User: The target is a nucleotidyltransferase domain-containing protein from Clostridiaceae, and the starting design is an 86-residue minibinder.

Target sequence: MFQKPELEQIIRQIIEKYNPQDIYVFGSYAKGVVHRYSDIDLCLIVDVQNKRAFKRRLHLEIDYDVDLDIVVYTPEQWQKYNDDPARFANIIDREGESLIGRFH

Starting design: SLEDALEGIIRALGGRMERESAAYFRLFKQQSTRPAQIGVIFPFLHEIAKALRKEPGYEELKAEIRSLLAPVVSPEILQEMQDVLD

How does this design sit on the target?

Advisor: All the structures and binding effects here are computed, not measured. The binder docks mainly through helices 3 and 5. Along helix 3, P35, I38, F42 and P43 lie against the target's A86 to I91 stretch, while H46 and K50 reach an acidic patch formed by target D39, D41 and D69. From helix 5, E76, I77 and E80 gather around target R87.

User: Is binding impaired by F42Y in the binder?

Advisor: Yes, it is predicted to be impaired. Binder F42 rests against target R87 and F88, and with tyrosine there is no reliable model of the complex. The only addition is a hydroxyl, which may be hard to accommodate there. The starting design remains the incumbent, the best so far and the base for new mutations.

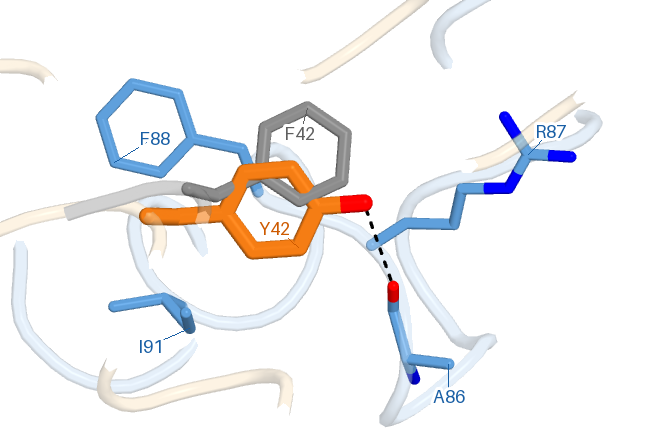
Binder F42Y beside target A86, R87, F88 and I91, with the old side chain gray, the new one orange and target residues blue. The close-ups each come from a single predicted structure, whose polar contacts are dashed; some don't hold up in repeat predictions, and the text doesn't count them.

User: Does E80V make the association less stable?

Advisor: Yes, the modelled association is far less stable. Binder E80 forms a salt bridge with target R87 and hydrogen bonds to target Y73 and the F88 backbone. The variant has no dependable pose, but a short, nonpolar valine could supply none of these bonds, which likely explains the loss.

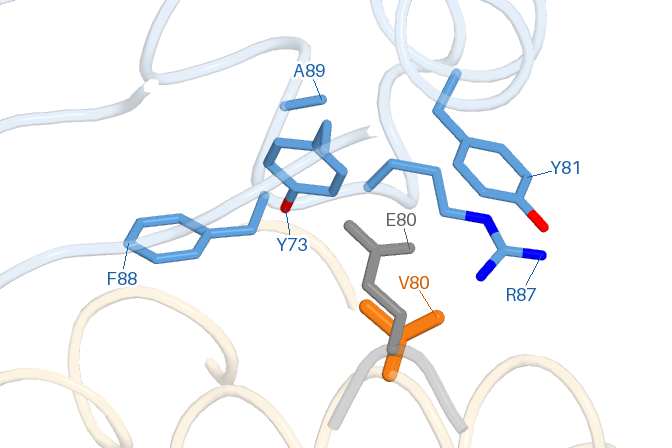
Binder E80V with target Y73, R87, F88 and A89.

User: How do G39Y and E59D together change affinity?

Advisor: They are expected to lower it sharply. Binder G39, in helix 3, only grazes target P85, A86 and I91, while E59, in helix 4, pairs with target R52. Tyrosine might crowd the target, or the shorter aspartate might fall short of its partner. The new placement is uncertain, and neither mutation can be singled out.

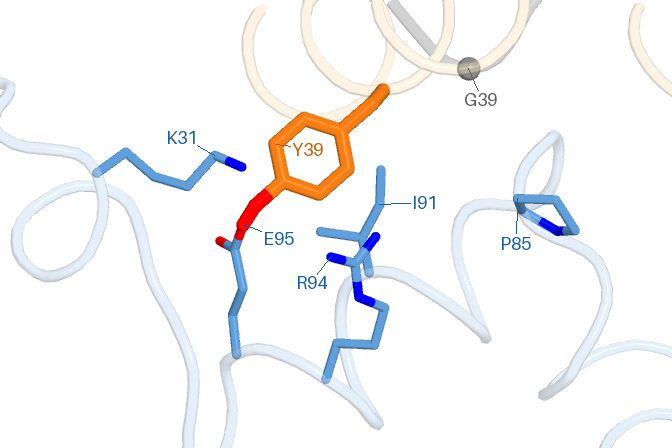
Binder G39Y with target P85, I91, R94 and E95.

User: Is K50I with D86I a gain or a loss for binding, in your view?

Advisor: Seemingly a loss, going by the prediction. Binder K50 makes salt bridges with target D39 and D41, whereas the terminal D86 just brushes target R52 and K55. No clear pose emerges. Removing a positive charge from the acidic patch is a plausible cause, though D86I may contribute.

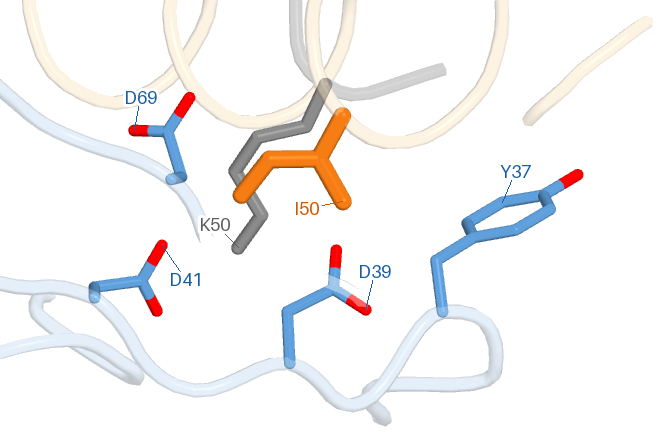
Binder K50I with target Y37, D39, D41 and D69.

User: Is binding impaired by E76K?

Advisor: Yes, predicted binding is severely impaired. Binder E76 forms salt bridges with target K80 and R87. The variant cannot be placed with confidence, but lysine would presumably turn that attraction into repulsion.

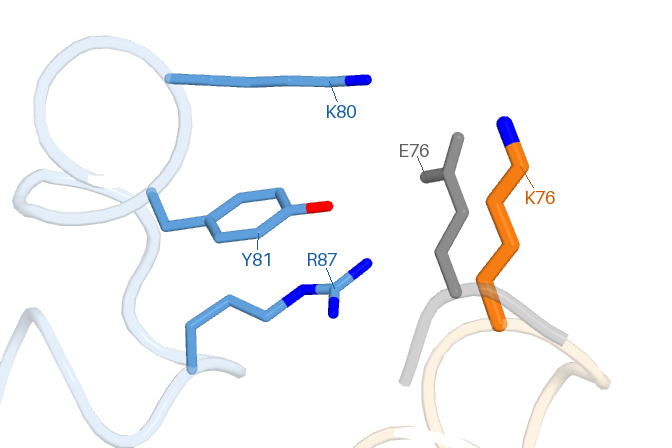
Binder E76K with target K80, Y81 and R87.

User: Does E59D with E80N make the association less stable?

Advisor: Yes, it is computed to be much less stable, with no trustworthy pose. E59D shortens the binder side chain that reaches target R52, and E80N both shortens and neutralizes one that pairs with target R87. Given E80V, I suspect position 80, though this variant does not separate the two. The starting design is still the incumbent.

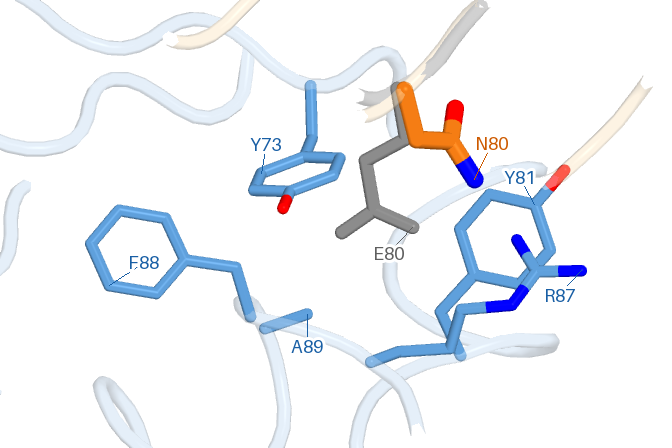
Binder E80N, overlaid on the earlier design's pose, with target Y73, R87, F88 and A89.

User: How does H46F change affinity for the target?

Advisor: It raises predicted affinity greatly, and this variant becomes the incumbent. Binder H46 sits against target F26, D41, D69 and F88 and hydrogen bonds to D69. Phenylalanine gives up that bond, keeps those neighbours and adds target V71, while binder P43 gains contact with target F88. In this design, better packing in a partly hydrophobic pocket apparently outweighs the hydrogen bond.

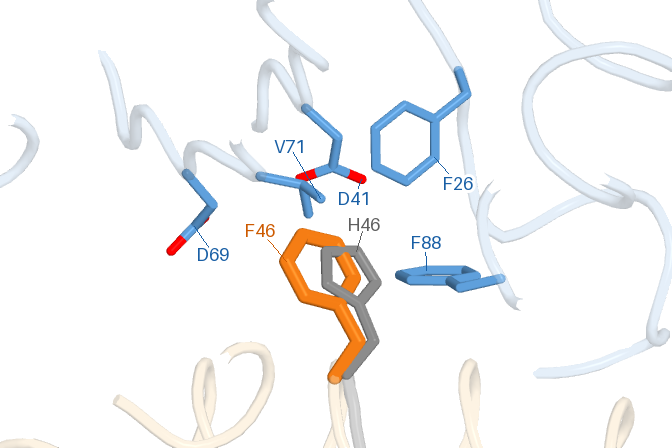
Binder H46F with target F26, D41, D69, V71 and F88.

User: Would you call K50V with E76T a gain or a loss?

Advisor: A predicted loss. Binder V50 still touches target D69 but lacks lysine's salt bridges to D39 and D41. Binder T76 hydrogen bonds to target R87, yet gives up glutamate's salt bridges to target K80 and R87 and its contact with Y81. Both mutations remove charge pairing, so either could be responsible.

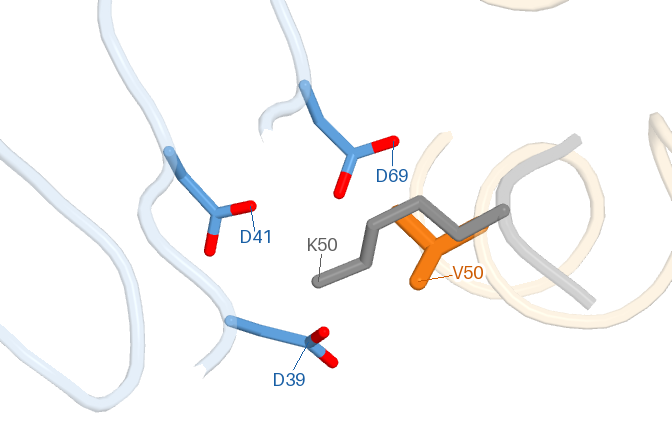
Binder K50V with target D39, D41 and D69.

User: Is binding impaired by R19S with K50Y?

Advisor: Yes, heavily, according to the prediction. Binder R19, in helix 2, has no stable target contact, and serine only skims target R36. Binder Y50 trades the salt bridges to target D39 and D41 for packing on Y37, S38 and D67, with hydrogen bonds to D67 and the Y37 backbone. Binder E59 also loses its bridge to target R52. The new contacts seem not to repay the lost ion pairs.

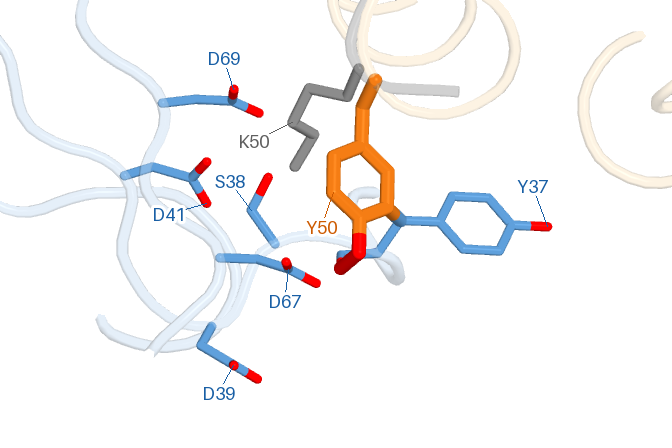
Binder K50Y with target Y37, S38, D39, D41 and D67.

User: Does K50N make the association less stable?

Advisor: Yes, far less stable in the model. Binder N50 hydrogen bonds to target D69, but the salt bridges to D39 and D41 are gone. Target R52 also switches partners, from binder E59 to D86. As a lone mutation, this is more direct evidence that the acidic patch favors a long, positive side chain over a merely polar one.

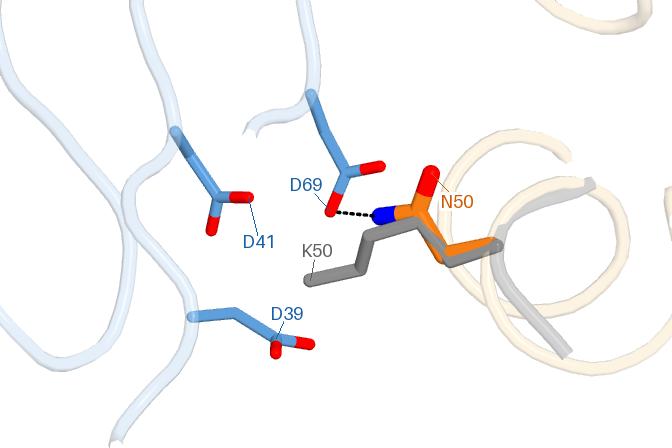
Binder K50N with target D39, D41 and D69.

User: How do L27E and F46H together change affinity?

Advisor: They are predicted to lower it greatly. Binder position 27, in helix 2, makes no lasting target contact as either residue. Histidine at 46 regains the hydrogen bond to target D69 but loses packing on D69 and V71, and binder E59 lets go of target R52. Poorer pocket filling may matter, but so may an effect of L27E on the binder's own fold.

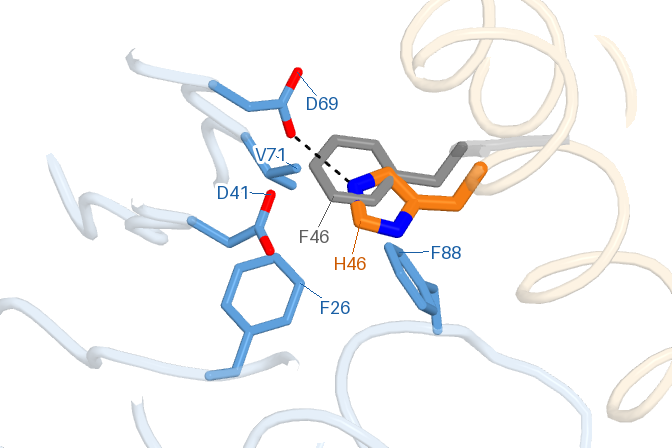
Binder F46H with target F26, D41, D69, V71 and F88.

User: In your view, is A5L with G39Q a gain or a loss?

Advisor: A predicted gain, and both mutations join H46F in the incumbent. Binder position 5, in helix 1, has no steady contact before or after. Where glycine hardly reached the target, binder Q39 lies against target P85, A86 and I91 and hydrogen bonds to N90, R94 and the backbones of P85 and R87. Binder I38 loses contact with target A86. Glutamine's flexible reach and its amide, both donor and acceptor, seem to suit this site, although A5L may share the credit.

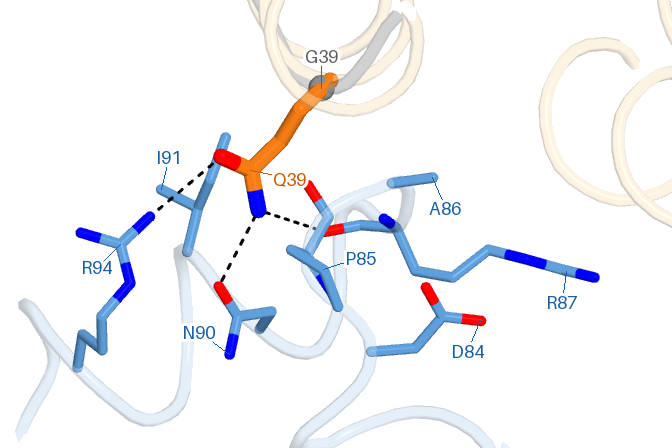
Binder G39Q with target P85, A86, R87, N90, I91 and R94.

User: Is binding impaired by F25Y?

Advisor: Yes, computed binding is weaker. Binder position 25, in helix 2, has no consistent target contact with either side chain, so the contacts do not explain this result.

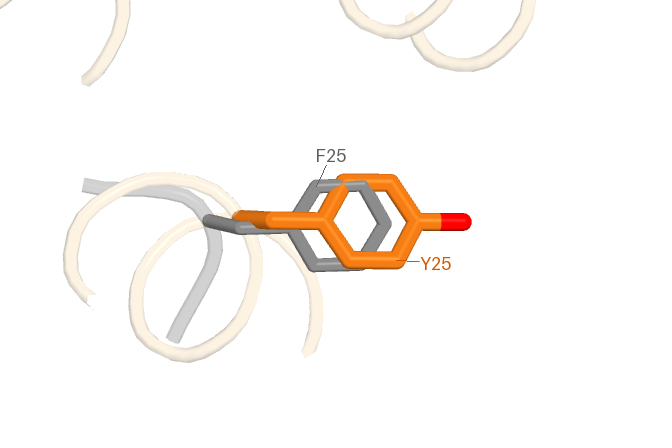
Binder F25Y, with no target residue near enough to be drawn.

User: Does I77R make the association less stable?

Advisor: Yes, it is expected to be much less stable. Binder I77 leans on target R87, and the arginine variant has no well-defined pose. It plausibly sacrifices nonpolar packing while bringing like charges together.

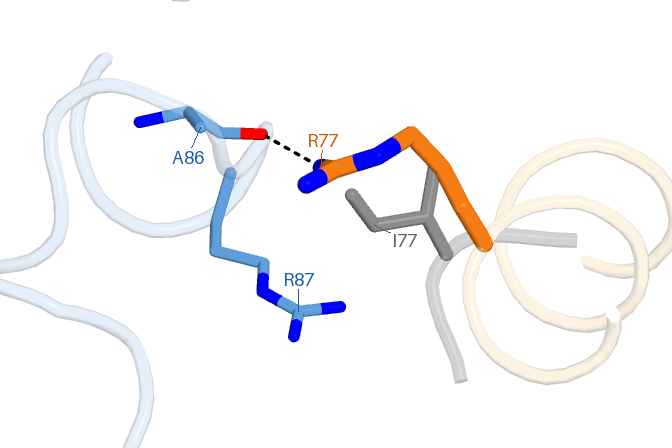
Binder I77R with target A86 and R87.

User: How does I77E change affinity?

Advisor: It lowers predicted affinity steeply. Binder E77 scarcely reaches target A86 and R87. Binder P35 and Q39 come off target A86, and Q39 loses its bond to the target R87 backbone, although binder I38 and E80 gain packing on target A86 and F88 respectively. Since both charges fare badly, position 77 seems to need a hydrophobic surface for the target's arginine to lie against.

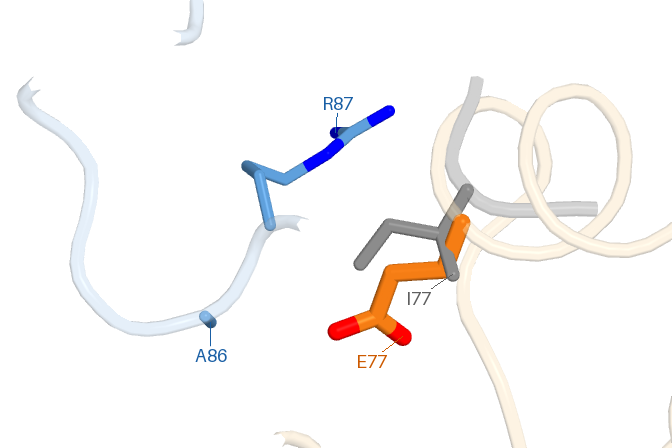
Binder I77E with target A86 and R87.

User: Is P43L a gain or a loss for binding?

Advisor: Seemingly a gain, as modelled, and the incumbent takes it on. Binder P43 touches target F88 and I91, while leucine touches only I91. Elsewhere, binder P35 gains packing on target P85, I38 on target A86 and E80 on target F88, while binder D83 loses packing on target K51. Replacing a proline may relax helix 3 and let the interface settle, since leucine's own contacts do not explain the gain.

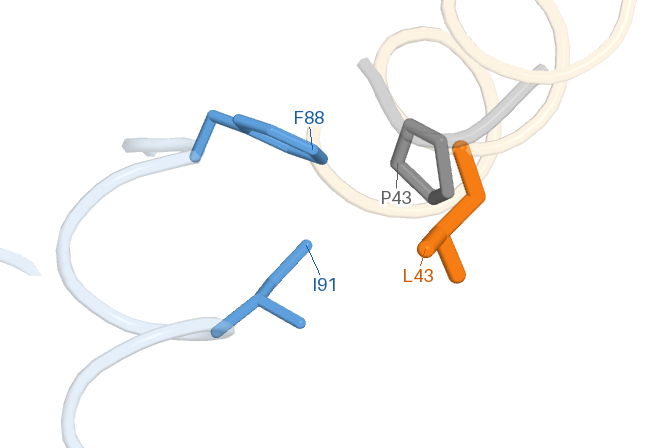
Binder P43L with target F88 and I91.

User: Is binding impaired by R53K?

Advisor: No, predicted binding is preserved. Either residue at this binder loop position forms a salt bridge with target D69, so either positive charge appears to serve. Lysine avoids arginine's close approach to the like-charged target K55, but with no clear benefit, and the incumbent keeps R53.

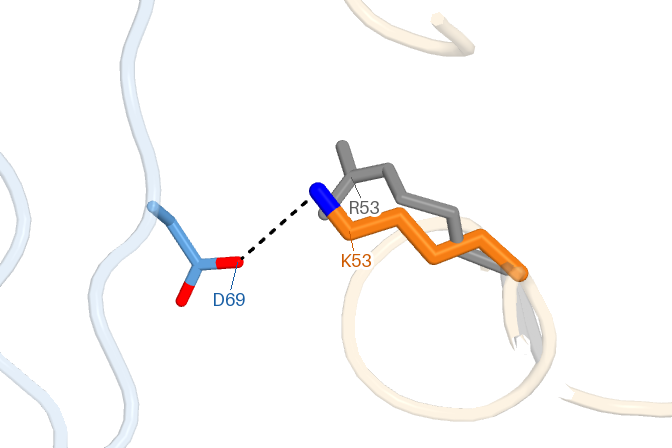
Binder R53K with target D69.

User: Does F46H alone make the incumbent's association less stable?

Advisor: No, computed stability is about the same, and F46 stays. Histidine keeps contact with target F26 and F88 and swaps packing on D41, D69 and V71 for a hydrogen bond to D69. Phenylalanine's earlier advantage therefore seems to depend on context. Perhaps the interface relies less on this pocket once A5L, G39Q and P43L are present, though the contacts do not settle it.

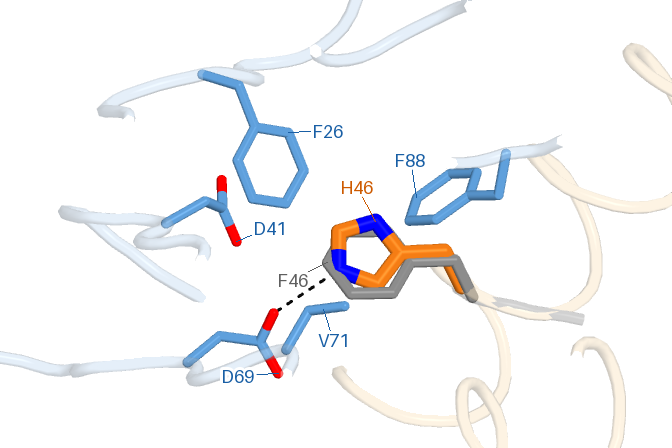
Binder F46H with target F26, D41, D69, V71 and F88.

User: How does E80K change affinity for the target?

Advisor: It is predicted to lower it drastically. In the incumbent, binder E80 pairs with target R87 and hydrogen bonds to target Y73 and the backbones of F88 and A89. Lysine, which yields no reliable pose, reverses the charge and cannot accept hydrogen bonds. Together with the valine and asparagine variants, this suggests the site needs the carboxylate.

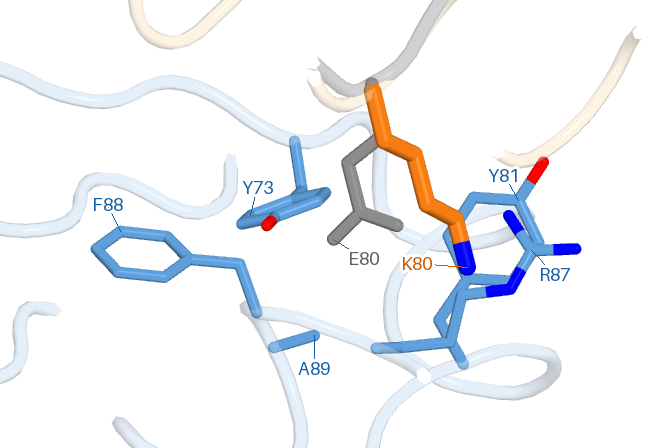
Binder E80K, overlaid on the earlier design's pose, with target Y73, R87, F88 and A89.

User: Which design is best overall?

Advisor: The incumbent carrying A5L, G39Q, P43L and H46F. It is predicted to bind far better than the start, and its interface is modelled with confidence.

Final design: SLEDLLEGIIRALGGRMERESAAYFRLFKQQSTRPAQIQVIFLFLFEIAKALRKEPGYEELKAEIRSLLAPVVSPEILQEMQDVLD

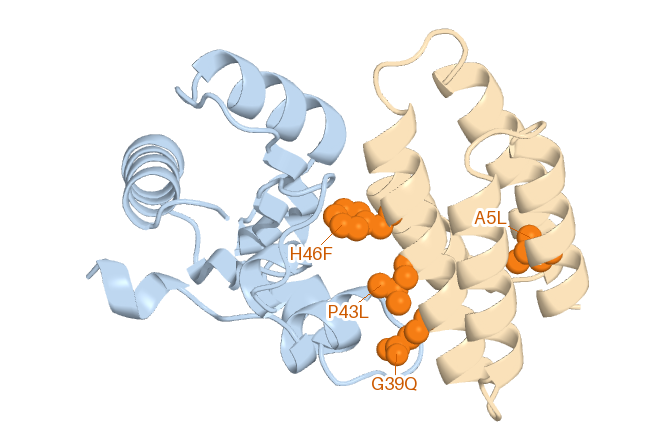
The whole final complex, with the target pale blue, the binder pale orange and side chains that differ from the start as orange spheres.

User: What does this target want from a binder?

Advisor: The predictions favor a binder that holds the target's P85 to I91 stretch with helices 3 and 5 and complements the nearby charges. Around target R87, they favor glutamates at binder positions 76 and 80, with a hydrophobic residue such as isoleucine at 77. At the target's acidic patch, they favor lysine at binder position 50, with either arginine or lysine at 53.

Along binder helix 3, they favor phenylalanine over tyrosine at 42, leucine over proline at 43, and a hydrogen-bonding glutamine at 39, whose benefit is seen only alongside A5L. At 46, phenylalanine suits the pocket lined by target F26, V71 and F88, although histidine does about as well in the final design.

The predictions argue against removing or reversing the charges that pair with the target, and against putting either charge at binder position 77. They also caution against assuming that a position away from the interface is free to change, since even F25Y weakens modelled binding.